Antibody Fv variants against a putative lipoprotein from Enterobacterales

One proline stands out at this site on the target, a putative lipoprotein from Enterobacterales. It is the last of three closely spaced prolines in a loop, and in the starting antibody Fv a leucine, a tryptophan and a phenylalanine gather around it. Nothing here has been tested at the bench: the structures and all effects on binding are computed predictions.

Target sequence: MKRTPVMLLLAAALSGCAGAPEYTKVVAAPAPPGYAGIWTSTTPQKALISPEAVASLIISRSGTTLDCRSWQRTIIRPGKLTARDARLYNINEKNELSALRLDRDVLHYGNLTLQRSASPTAQCQPFISGQGDNWVFSAAAPTAKVPGSGAHKKTGVVR

Starting design: VH: QVQLVQSGAEVKKPGASVKVSCKASGYTSTSNLINWMRQAPGQGLEWMGWILQIYSSITYADKFQGRVTFTLDTSISTAYMELSRLRSDDTAVYYCARANPHDGTSGLDKWGQGTLVTVSS VL: DVVMTQSPLSLPVTLGQPASISCRSSQSLLDSWGENVLHWYLQKPGQSPQLLIYLVSNRDWGVPDRFSGSGSGTDFTLKISRVEAEDVGVYYCMQELNGRFTFGQGTKLEIK

Structure prediction before any mutation:
């Protein structure tokens, strides 16, 4: 695997001042038909840190999102649907943009390929509350222990 | 109240194209989802696809892929459907309809009056 | 694509009597939220279609309470408790699972 030059990461860091205000300024836009729901990887993904890692993207109809990735620990990233240059993206709280494209029943999310799931993974469930179209995402589970939550994670966010 | 007003009836020859307009009047959201349907004489409704303004996203029904184009002119709140390489079996009433994406999956709650397109040799 | 099949295709009814229209899908219409994405429309003679019922059982604004919808998964029903003359027309079910829409064939309701 070719290591991308630090220049791409530095370009993102050099525009980081603009990136941070960008997420906080975005108003979540409604999901297009078929996009809302629970999307989870069902096969190994090269874009994840391990073949055993599982990625989920949960999309509310109002366009709020939760990126939830689990291997030895669970990492969550709240996000919002947004349009940039006439394309659909998820922007997360770190100002990272990931393109979204629904191809029938497969969601392409950045370099990930996700399938619709009837329910969240056990690891992601504690970060999701509410019902139907009004899912609410949190940075920490209200009462449940997530894998690795008490060990070495820096969630940074507790209600 | 939102109303969808479509362009008038058209008569076309086989092989031509037709472009039907759908203008939203009253207050409308730029997030509206505009669907296109058609109905051949004495037949049922057939979905042709949709366009979503906010993302410039389009989905075409498989049957029309390659022959239909949806466009928007947001400055005049008007959606367009263009169907090319017309055949006599494209004779139908063409409808636009909206769904408000802020209401989630709430169906097509406003319909245009329909545009008759007649394709005859 | 999801295929929607309505029955009956023709429904003659006596005024004041109940009517029932069936809609069946080729696959479950249940989404990740436990909602069945199935809607009903009425097209009165000479008019554009109008929304009656969304998400199986929710009446649109101004729709009389004699209209009701039920069902789940692949089997859905529209009921009219007491048919009135203004209910004449063609009834369509429509699904929108995965953002691709399909209509049933329609059920023409007529007064005997």
């Amino acid at each position: 695997m070719k290591r991308t030059p630090v220049m791409l990461l530095l370009a993102a860091a050099l525009s980081g001042c603009a990136g941070a205000p960008e997420y906080t300024k975005v108003v979540a836009a409604p999901a297009p038909p078929g996009y809302a729901g629970i999307w989870t990887s069902t096969t190994p993904q090269k874009a994840l840190i391990s073949p055993e890692a599982v990625a989920s993207l949960i999309i509310s109809r109002s366009g709020t999102t939760l990126d939830c990735r689990s291997w030895q620990r669970t990492i969550i990233r709240p996000g919002k649907l947004t349009a940039r240059d006439a394309r659909l993206y998820n922007i997360n709280e770190k100002n990272e943009l990931s393109a979204l494209r629904l191809d029938r029943d497969v969601l392409h999310y950045g370099n990930l390929t996700l399938q619709r799931s009837a329910s969240p993974t056990a690891q992601c469930q504690p970060f999701i509350s509410g019902q139907g179209d009004n899912w609410v995402f949190s940075a920490a589970a209200p009462t449940a222990k997530v894998p690795g939550s008490g060990a070495h994670k820096k969630t940074g966010v507790v209600r | 109240q939102v109303q969808l007003v479509q362009s008038g009836a058209e008569v076309k020859k086989p092989g031509a194209s037709v472009k039907v307009s759908c203008k939203a009047s009253g207050y409308t959201s730029t997030s509206n989802l505009i669907n296109w349907m058609r109905q051949a004489p004495g037949q049922g409704l057939e979905w042709m696809g949709w366009i979503l303004q906010i993302y410039s996203s389009i989905t075409y029904a498989d049957k029309f892929q390659g022959r239909v184009t949806f466009t928007l002119d947001t400055s005049i709140s008007t959606a367009y459907m263009e169907l090319s390489r017309l055949r006599s079996d494209d004779t139908a009433v063409y409808y636009c309809a909206r769904a408000n994406p802020h209401d989630g999956t709430s169906g097509l709650d406003k319909w245009g009056q329909g545009t008759l397109v007649t394709v005859s040799s | 694509d999801v295929v929607m099949t309505q029955s009956p295709l023709s429904l003659p009814v006596t005024l004041g009597q109940p009517a029932s229209i069936s809609c069946r899908s080729s696959q479950s219409l249940l989404d990740s939220w436990g909602e069945n994405v199935l809607h009903w429309y009425l097209q009165k003679p000479g008019q554009s279609p109008q929304l009656l019922i969304y998400l199986v059982s929710n009446r649109d604004w101004g729709v009389p309470d004699r209209f009701s919808g039920s069902g789940s998964g692949t089997d859905f029903t529209l009921k009219i408790s007491r048919v009135e003359a203004e209910d004449v027309g063609v009834y369509y079910c429509m699904q929108e699972l995965n953002g691709r829409f399909t209509f049933g064939q329609g059920t023409k309701l007529e007064i005997k």

Binder residues are marked HC for the heavy chain or LC for the light chain, and unmarked residues belong to the target. Numbering runs sequentially along each chain and follows no antibody scheme.

The proline is Pro33, and its partners are HC Leu33, HC Trp50 and LC Phe101. Nearby, CDR-H2 lies against Pro32 and a largely nonpolar patch that includes Ala29, Ala83 and Leu88. CDR-L1 covers Ala36 to Ile38 and reaches Arg61, while CDR-L3 makes a hydrogen bond to Arg116. The starting design serves as the first running best.

It would seem that LC G99S leaves predicted affinity for the target far lower, and the starting design stays. LC Gly99, in CDR-L3, only grazes Pro33 and Gly34. The serine mutant cannot be placed on the target with confidence, so there are no new contacts to interpret. There may be no room for a side chain here, or the loop may need a backbone conformation that glycine adopts most easily.

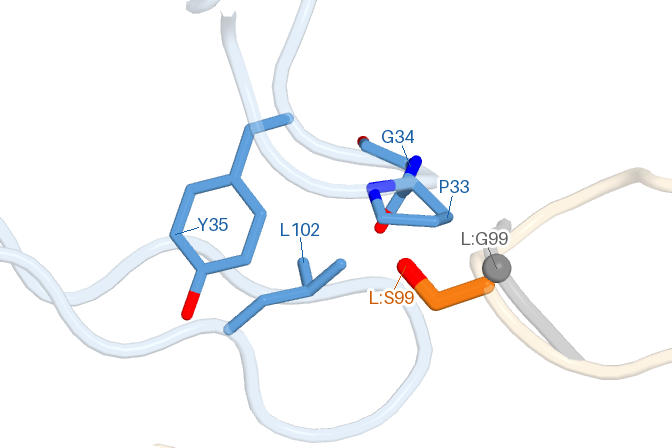
LC G99S laid onto the earlier design's pose, with the old side chain gray, the new one orange, and target Pro33, Gly34, Tyr35 and Leu102 blue. Dashes in these pictures mark polar contacts in a single prediction; a bond that most other predictions lack is treated as absent in the text.

Modelled binding with LC W33L improves, and this mutant becomes the running best. The CDR-L1 tryptophan spreads over Ala36, Gly37, Ser60, Arg61, Gly132 and Trp135. Leucine keeps the packing with Ala36, Gly37 and Trp135, and its backbone forms a hydrogen bond with that of Gly132. Elsewhere, a salt bridge between LC Asp1 and Arg104 is lost. The smaller hydrophobic side chain may let the two backbones settle together, which could be worth more than the broad coverage of the indole.

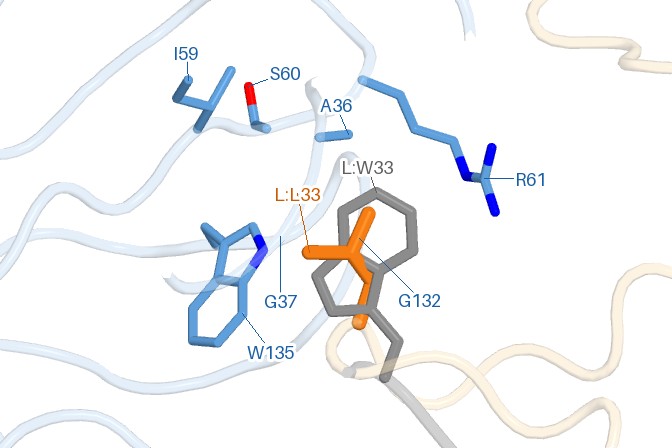
LC W33L among target Ala36, Gly37, Ser60, Arg61, Gly132 and Trp135.

It seems that HC G104Y, when placed in the running best, is favorable to predicted binding, and it is carried forward. The glycine in CDR-H3 has no lasting contact with the target, whereas tyrosine lies against Pro30, Ala31 and Pro33. Aromatic faces pair well with proline rings, so the gain plausibly comes from covering more of this loop.

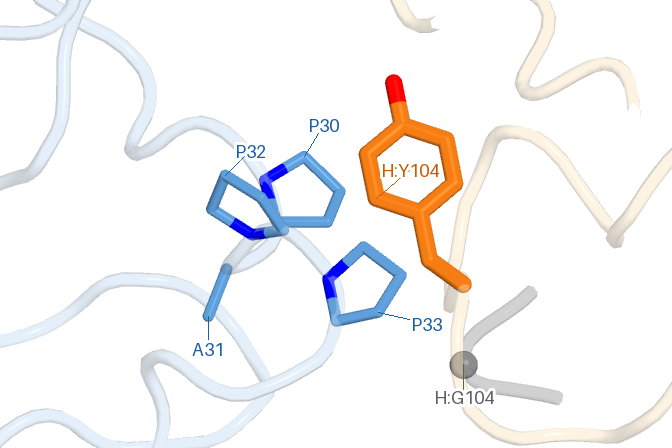
HC G104Y beside target Pro30, Ala31, Pro32 and Pro33, with the old binder laid onto the new pose.

The expected effect of HC Y55F on affinity is beneficial, and the mutation joins the running best. The CDR-H2 tyrosine touches Pro32, Ala83 and Leu88. Phenylalanine keeps all three and adds Ala29 as the binder shifts. In the starting design the tyrosine also makes hydrogen bonds to the backbone of Ala29 and Pro30, but these are already absent before this mutation. A hydroxyl without a partner is costly to bury, which may be why the plain ring suits this nonpolar patch.

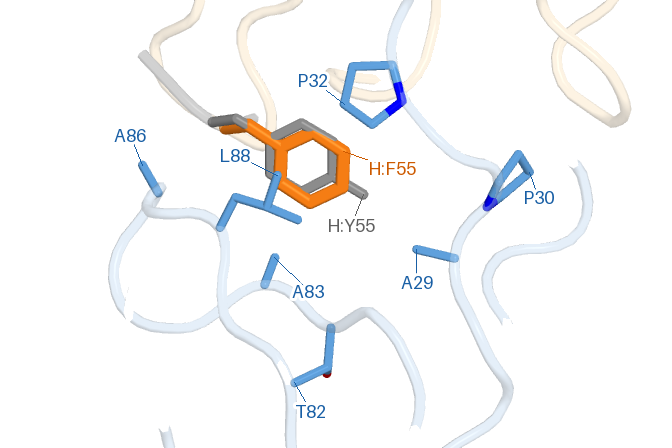
HC Y55F with target Ala29, Pro30, Pro32, Ala83 and Leu88.

HC L33G would seem to leave computed affinity much lower, and it is set aside. This CDR-H1 leucine rests on Pro33, and glycine offers no stable contact in its place. The binder moves, and LC Ser32 loses both its packing with Ile38 and its hydrogen bond to that residue's backbone. The leucine probably helps enclose the proline and, in doing so, seats the Fv as a whole.

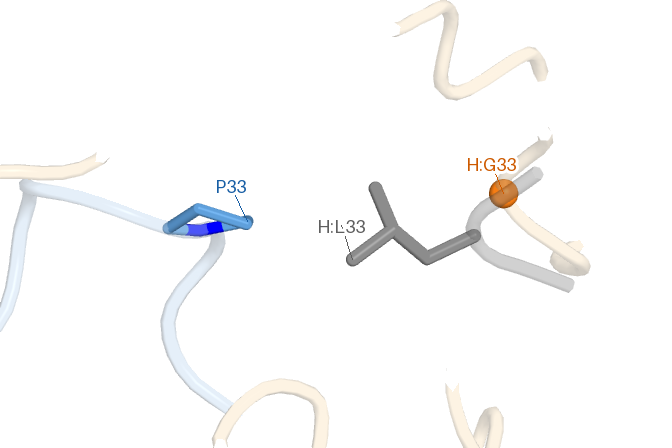
HC L33G next to target Pro33.

Predicted binding with HC I54W worsens sharply, so the running best is unchanged. The CDR-H2 isoleucine touches only Ala83, while tryptophan reaches Ala29, Pro32, Ala83 and Leu88, the very patch that HC Phe55 occupies. In the shifted pose, HC Phe55 gives up Ala29 and picks up Ala86 and Arg87, and HC Ser56 loses a hydrogen bond to the Ala86 backbone. The two rings appear to compete for one surface, so the tryptophan's added contacts come at its neighbors' expense.

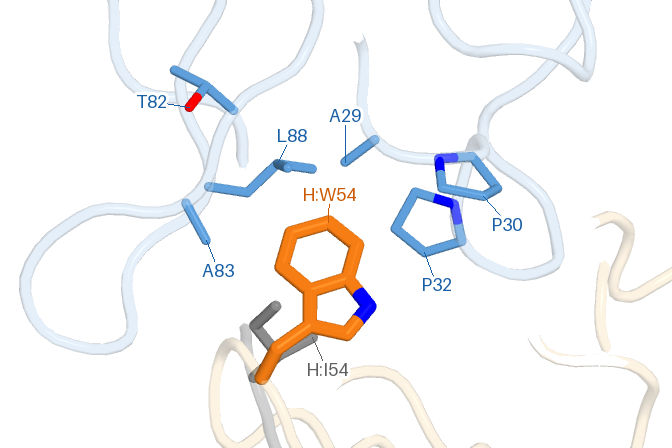
HC I54W with target Ala29, Pro30, Pro32, Thr82, Ala83 and Leu88.

Placed in the running best, HC Y104F seems unfavorable to modelled binding, and the tyrosine stays. Both rings cover Pro30, Ala31, Pro32 and Pro33, so the local contacts do not explain the difference. The pose does change, and the backbone hydrogen bond between HC Ser56 and Ala86 disappears, which may contribute. Removing a hydroxyl thus has opposite predicted effects at HC positions 55 and 104, although both face the same loop.

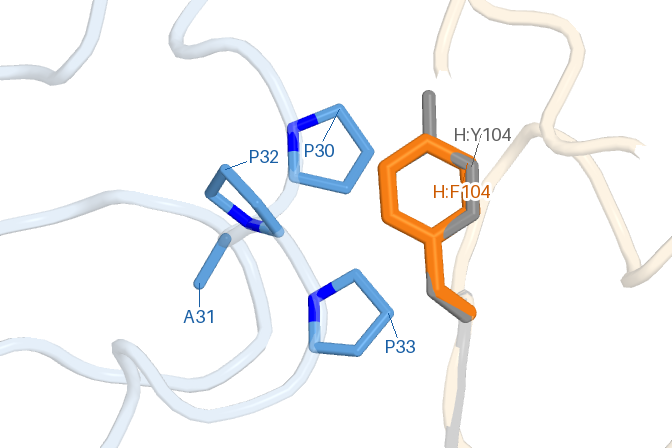
HC Y104F along target Pro30, Ala31, Pro32 and Pro33.

For LC V37Y, the predicted effect on affinity is beneficial, and the mutant takes over as the running best. The CDR-L1 valine has no consistent contact, but tyrosine is long enough to lie against Arg61, and an aromatic ring is a good partner for arginine's flat, charged end. As the pose adjusts, HC Thr105 meets Pro33, LC Ser32 forms a hydrogen bond to the Ser117 backbone, and LC Leu33 trades Ala36 for Ile38. HC Tyr104 lets go of Ala31 and Pro32. The benefit may come from this reseating as well as from the new contact.

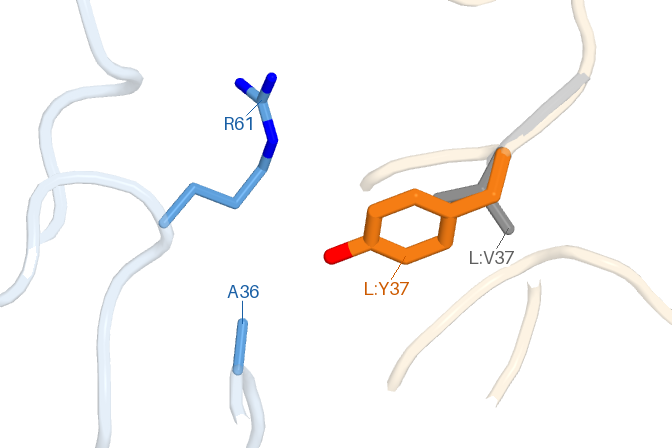
LC V37Y near target Ala36 and Arg61, with the old binder laid onto the new pose.

It would seem that LC G99Y leaves modelled affinity far lower, and the glycine is retained. Where glycine just brushes Pro33 and Gly34, tyrosine presses on Pro33 and the binder is displaced. HC Leu33 loses Pro33, HC Leu52 loses Pro32 and HC Phe55 loses Ala83. New contacts, from HC Phe55 to Tyr35 and Arg87 and from HC Asp103 to Arg61, evidently do not compensate. Since small serine and large tyrosine both fare badly, the likely reading is that the fit around the proline loop depends on having no side chain here.

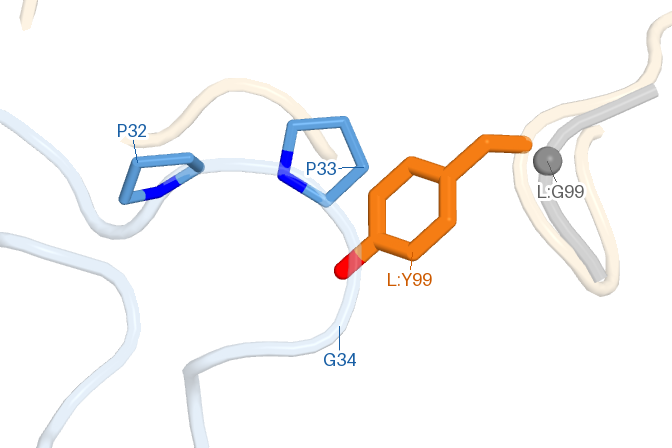
LC G99Y beside target Pro32, Pro33 and Gly34, with the old binder laid onto the new pose.

Computed binding with HC H102F holds about level, and the running best keeps its histidine. Either ring at this CDR-H3 position makes only glancing contact with Pro30, although the pose shifts. The position seems too peripheral for a more hydrophobic ring to matter.

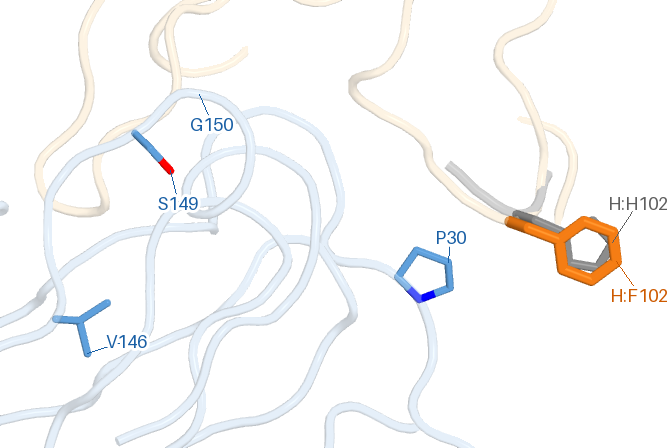
HC H102F with target Pro30, Val146, Ser149 and Gly150.

It seems that HC Y104G, which returns glycine to this position in the running best, is strongly unfavorable to predicted binding, and it is not adopted. The ring's contact with Pro30 goes, and in the altered pose the glycine backbone forms a hydrogen bond to Arg61 while HC Pro101 meets Pro30. HC Asp103 loses its salt bridge to Arg61, and HC Thr105 loses both its packing with Pro33 and its hydrogen bond to Arg61. Although the tyrosine now touches only Pro30, it appears to hold CDR-H3 where its neighbors can engage the target.

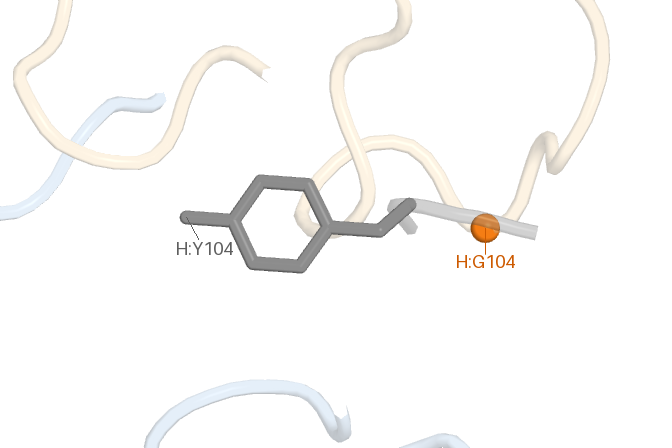
HC Y104G with the old binder laid onto the new pose and no target residue near enough to be drawn.

The expected effect of HC S106Y on affinity is detrimental, so the serine remains. This CDR-H3 serine is at the limit of contact with Arg61, and tyrosine only skims Arg61 and Asp133. With the accompanying shift, HC Tyr104 regains Ala31 and Pro32, but HC Thr105 comes off Pro33 and LC Leu33 comes off Ile58. The extra bulk seems to disturb the fit without finding a firm contact of its own.

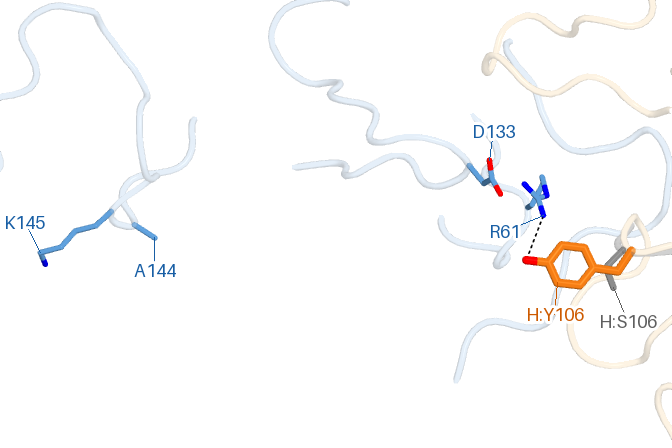
HC S106Y with target Arg61, Asp133, Ala144 and Lys145.

LC Y37E would seem to leave predicted affinity lower, and it is not carried forward. Glutamate replaces the ring's packing against Arg61 with a salt bridge. Several changes that came with the tyrosine are reversed as the binder moves: HC Thr105 leaves Pro33, LC Ser32 loses its hydrogen bond to Ser117, LC Leu33 returns from Ile38 to Ala36, and HC Tyr104 recovers Ala31 and Pro32. In the running best, Arg61 already pairs with HC Asp103 and LC Glu35, so a further acid may add less than a ring that supports the pose.

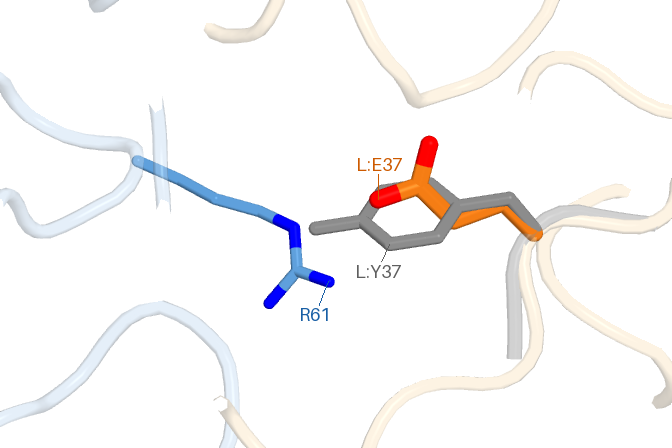
LC Y37E next to target Arg61, with the old binder laid onto the new pose.

With LC N98Q, modelled binding more or less holds, and the running best stands. The CDR-L3 asparagine both lies against Arg116 and makes a hydrogen bond to it. Glutamine, in a shifted pose, keeps only the packing. That hydrogen bond apparently contributes little, perhaps because water can take its place.

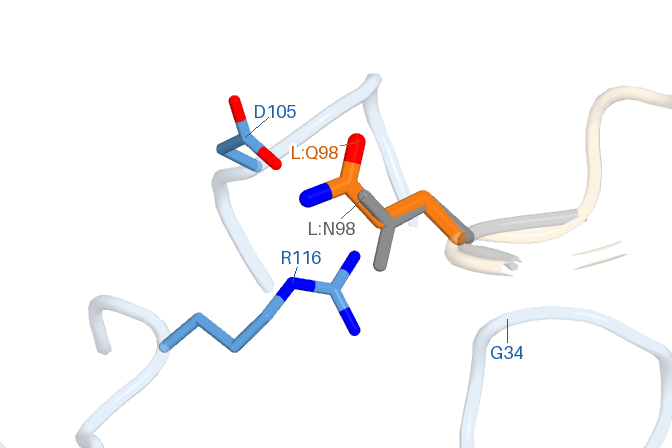
LC N98Q with target Gly34, Asp105 and Arg116.

HC S56V, when placed in the running best, seems unfavorable to computed binding, and the serine is kept. This CDR-H2 serine holds the Ala86 backbone through hydrogen bonds from both its own backbone and its hydroxyl. Valine makes no persistent contact, and the binder shifts so that HC Phe55 touches Ala86 instead. Valine has no hydroxyl to offer, and its branched side chain may also keep the two backbones apart.

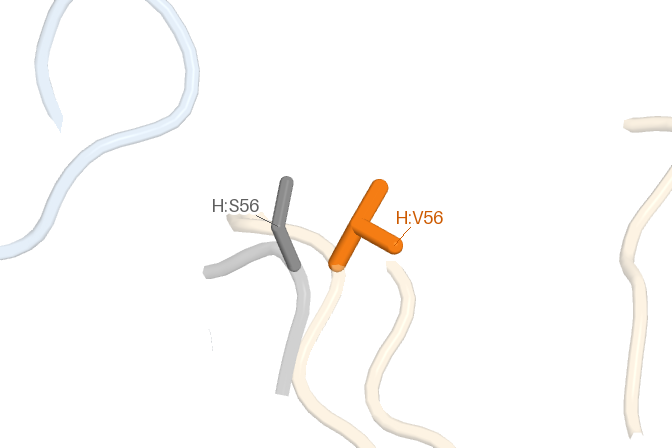
HC S56V with the old binder laid onto the new pose and no target residue close enough to appear.

The best design overall is LC W33L + HC G104Y + HC Y55F + LC V37Y. It is predicted to bind far better than the starting design, and its interface is modelled with confidence.

Final design: VH: QVQLVQSGAEVKKPGASVKVSCKASGYTSTSNLINWMRQAPGQGLEWMGWILQIFSSITYADKFQGRVTFTLDTSISTAYMELSRLRSDDTAVYYCARANPHDYTSGLDKWGQGTLVTVSS VL: DVVMTQSPLSLPVTLGQPASISCRSSQSLLDSLGENYLHWYLQKPGQSPQLLIYLVSNRDWGVPDRFSGSGSGTDFTLKISRVEAEDVGVYYCMQELNGRFTFGQGTKLEIK

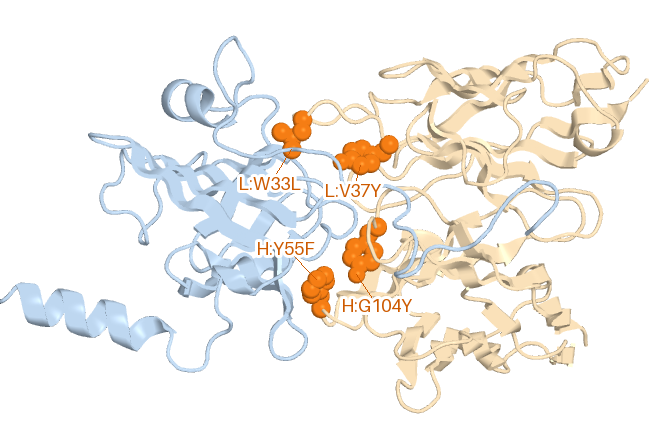
The whole final complex, with the target pale blue, the binder pale orange, and the side chains that differ from the start as orange spheres.

The predictions favor a binder that wraps the target's proline loop in nonpolar and aromatic side chains. HC Leu33, HC Trp50, HC Thr105 and LC Phe101 surround Pro33, and HC Leu52 covers Pro32, though of these only HC Leu33 is probed by mutation. At HC position 104, against Pro30, tyrosine is preferred to phenylalanine and to glycine, and LC position 99 is best left as glycine. The patch of Ala29, Pro32, Ala83 and Leu88 suits a single plain ring, HC Phe55, flanked by the modest bulk of HC Ile54 and by HC Ser56 with its hydrogen bonds to Ala86.

On the CDR-L1 side, the predictions favor leucine over tryptophan at LC position 33, against Gly37, Ile38 and Ile58, with LC Ser32 bonding to the target backbone beside it. Arg61 is best served by the ring of LC Tyr37 together with the acids HC Asp103 and LC Glu35. Salt bridges from HC Asp62 to Arg104 and from LC Asp60 to Arg159 are present but untested, as is the possible repulsion between LC Arg100 and Arg104. HC position 102 and LC position 98 each tolerate the one similar side chain tried. The changes to avoid, on these predictions, are adding a side chain at LC position 99, stripping one from HC position 33 or 104, placing large rings at HC position 54 or 106, putting valine in place of HC Ser56, and trading the ring against Arg61 for another charge.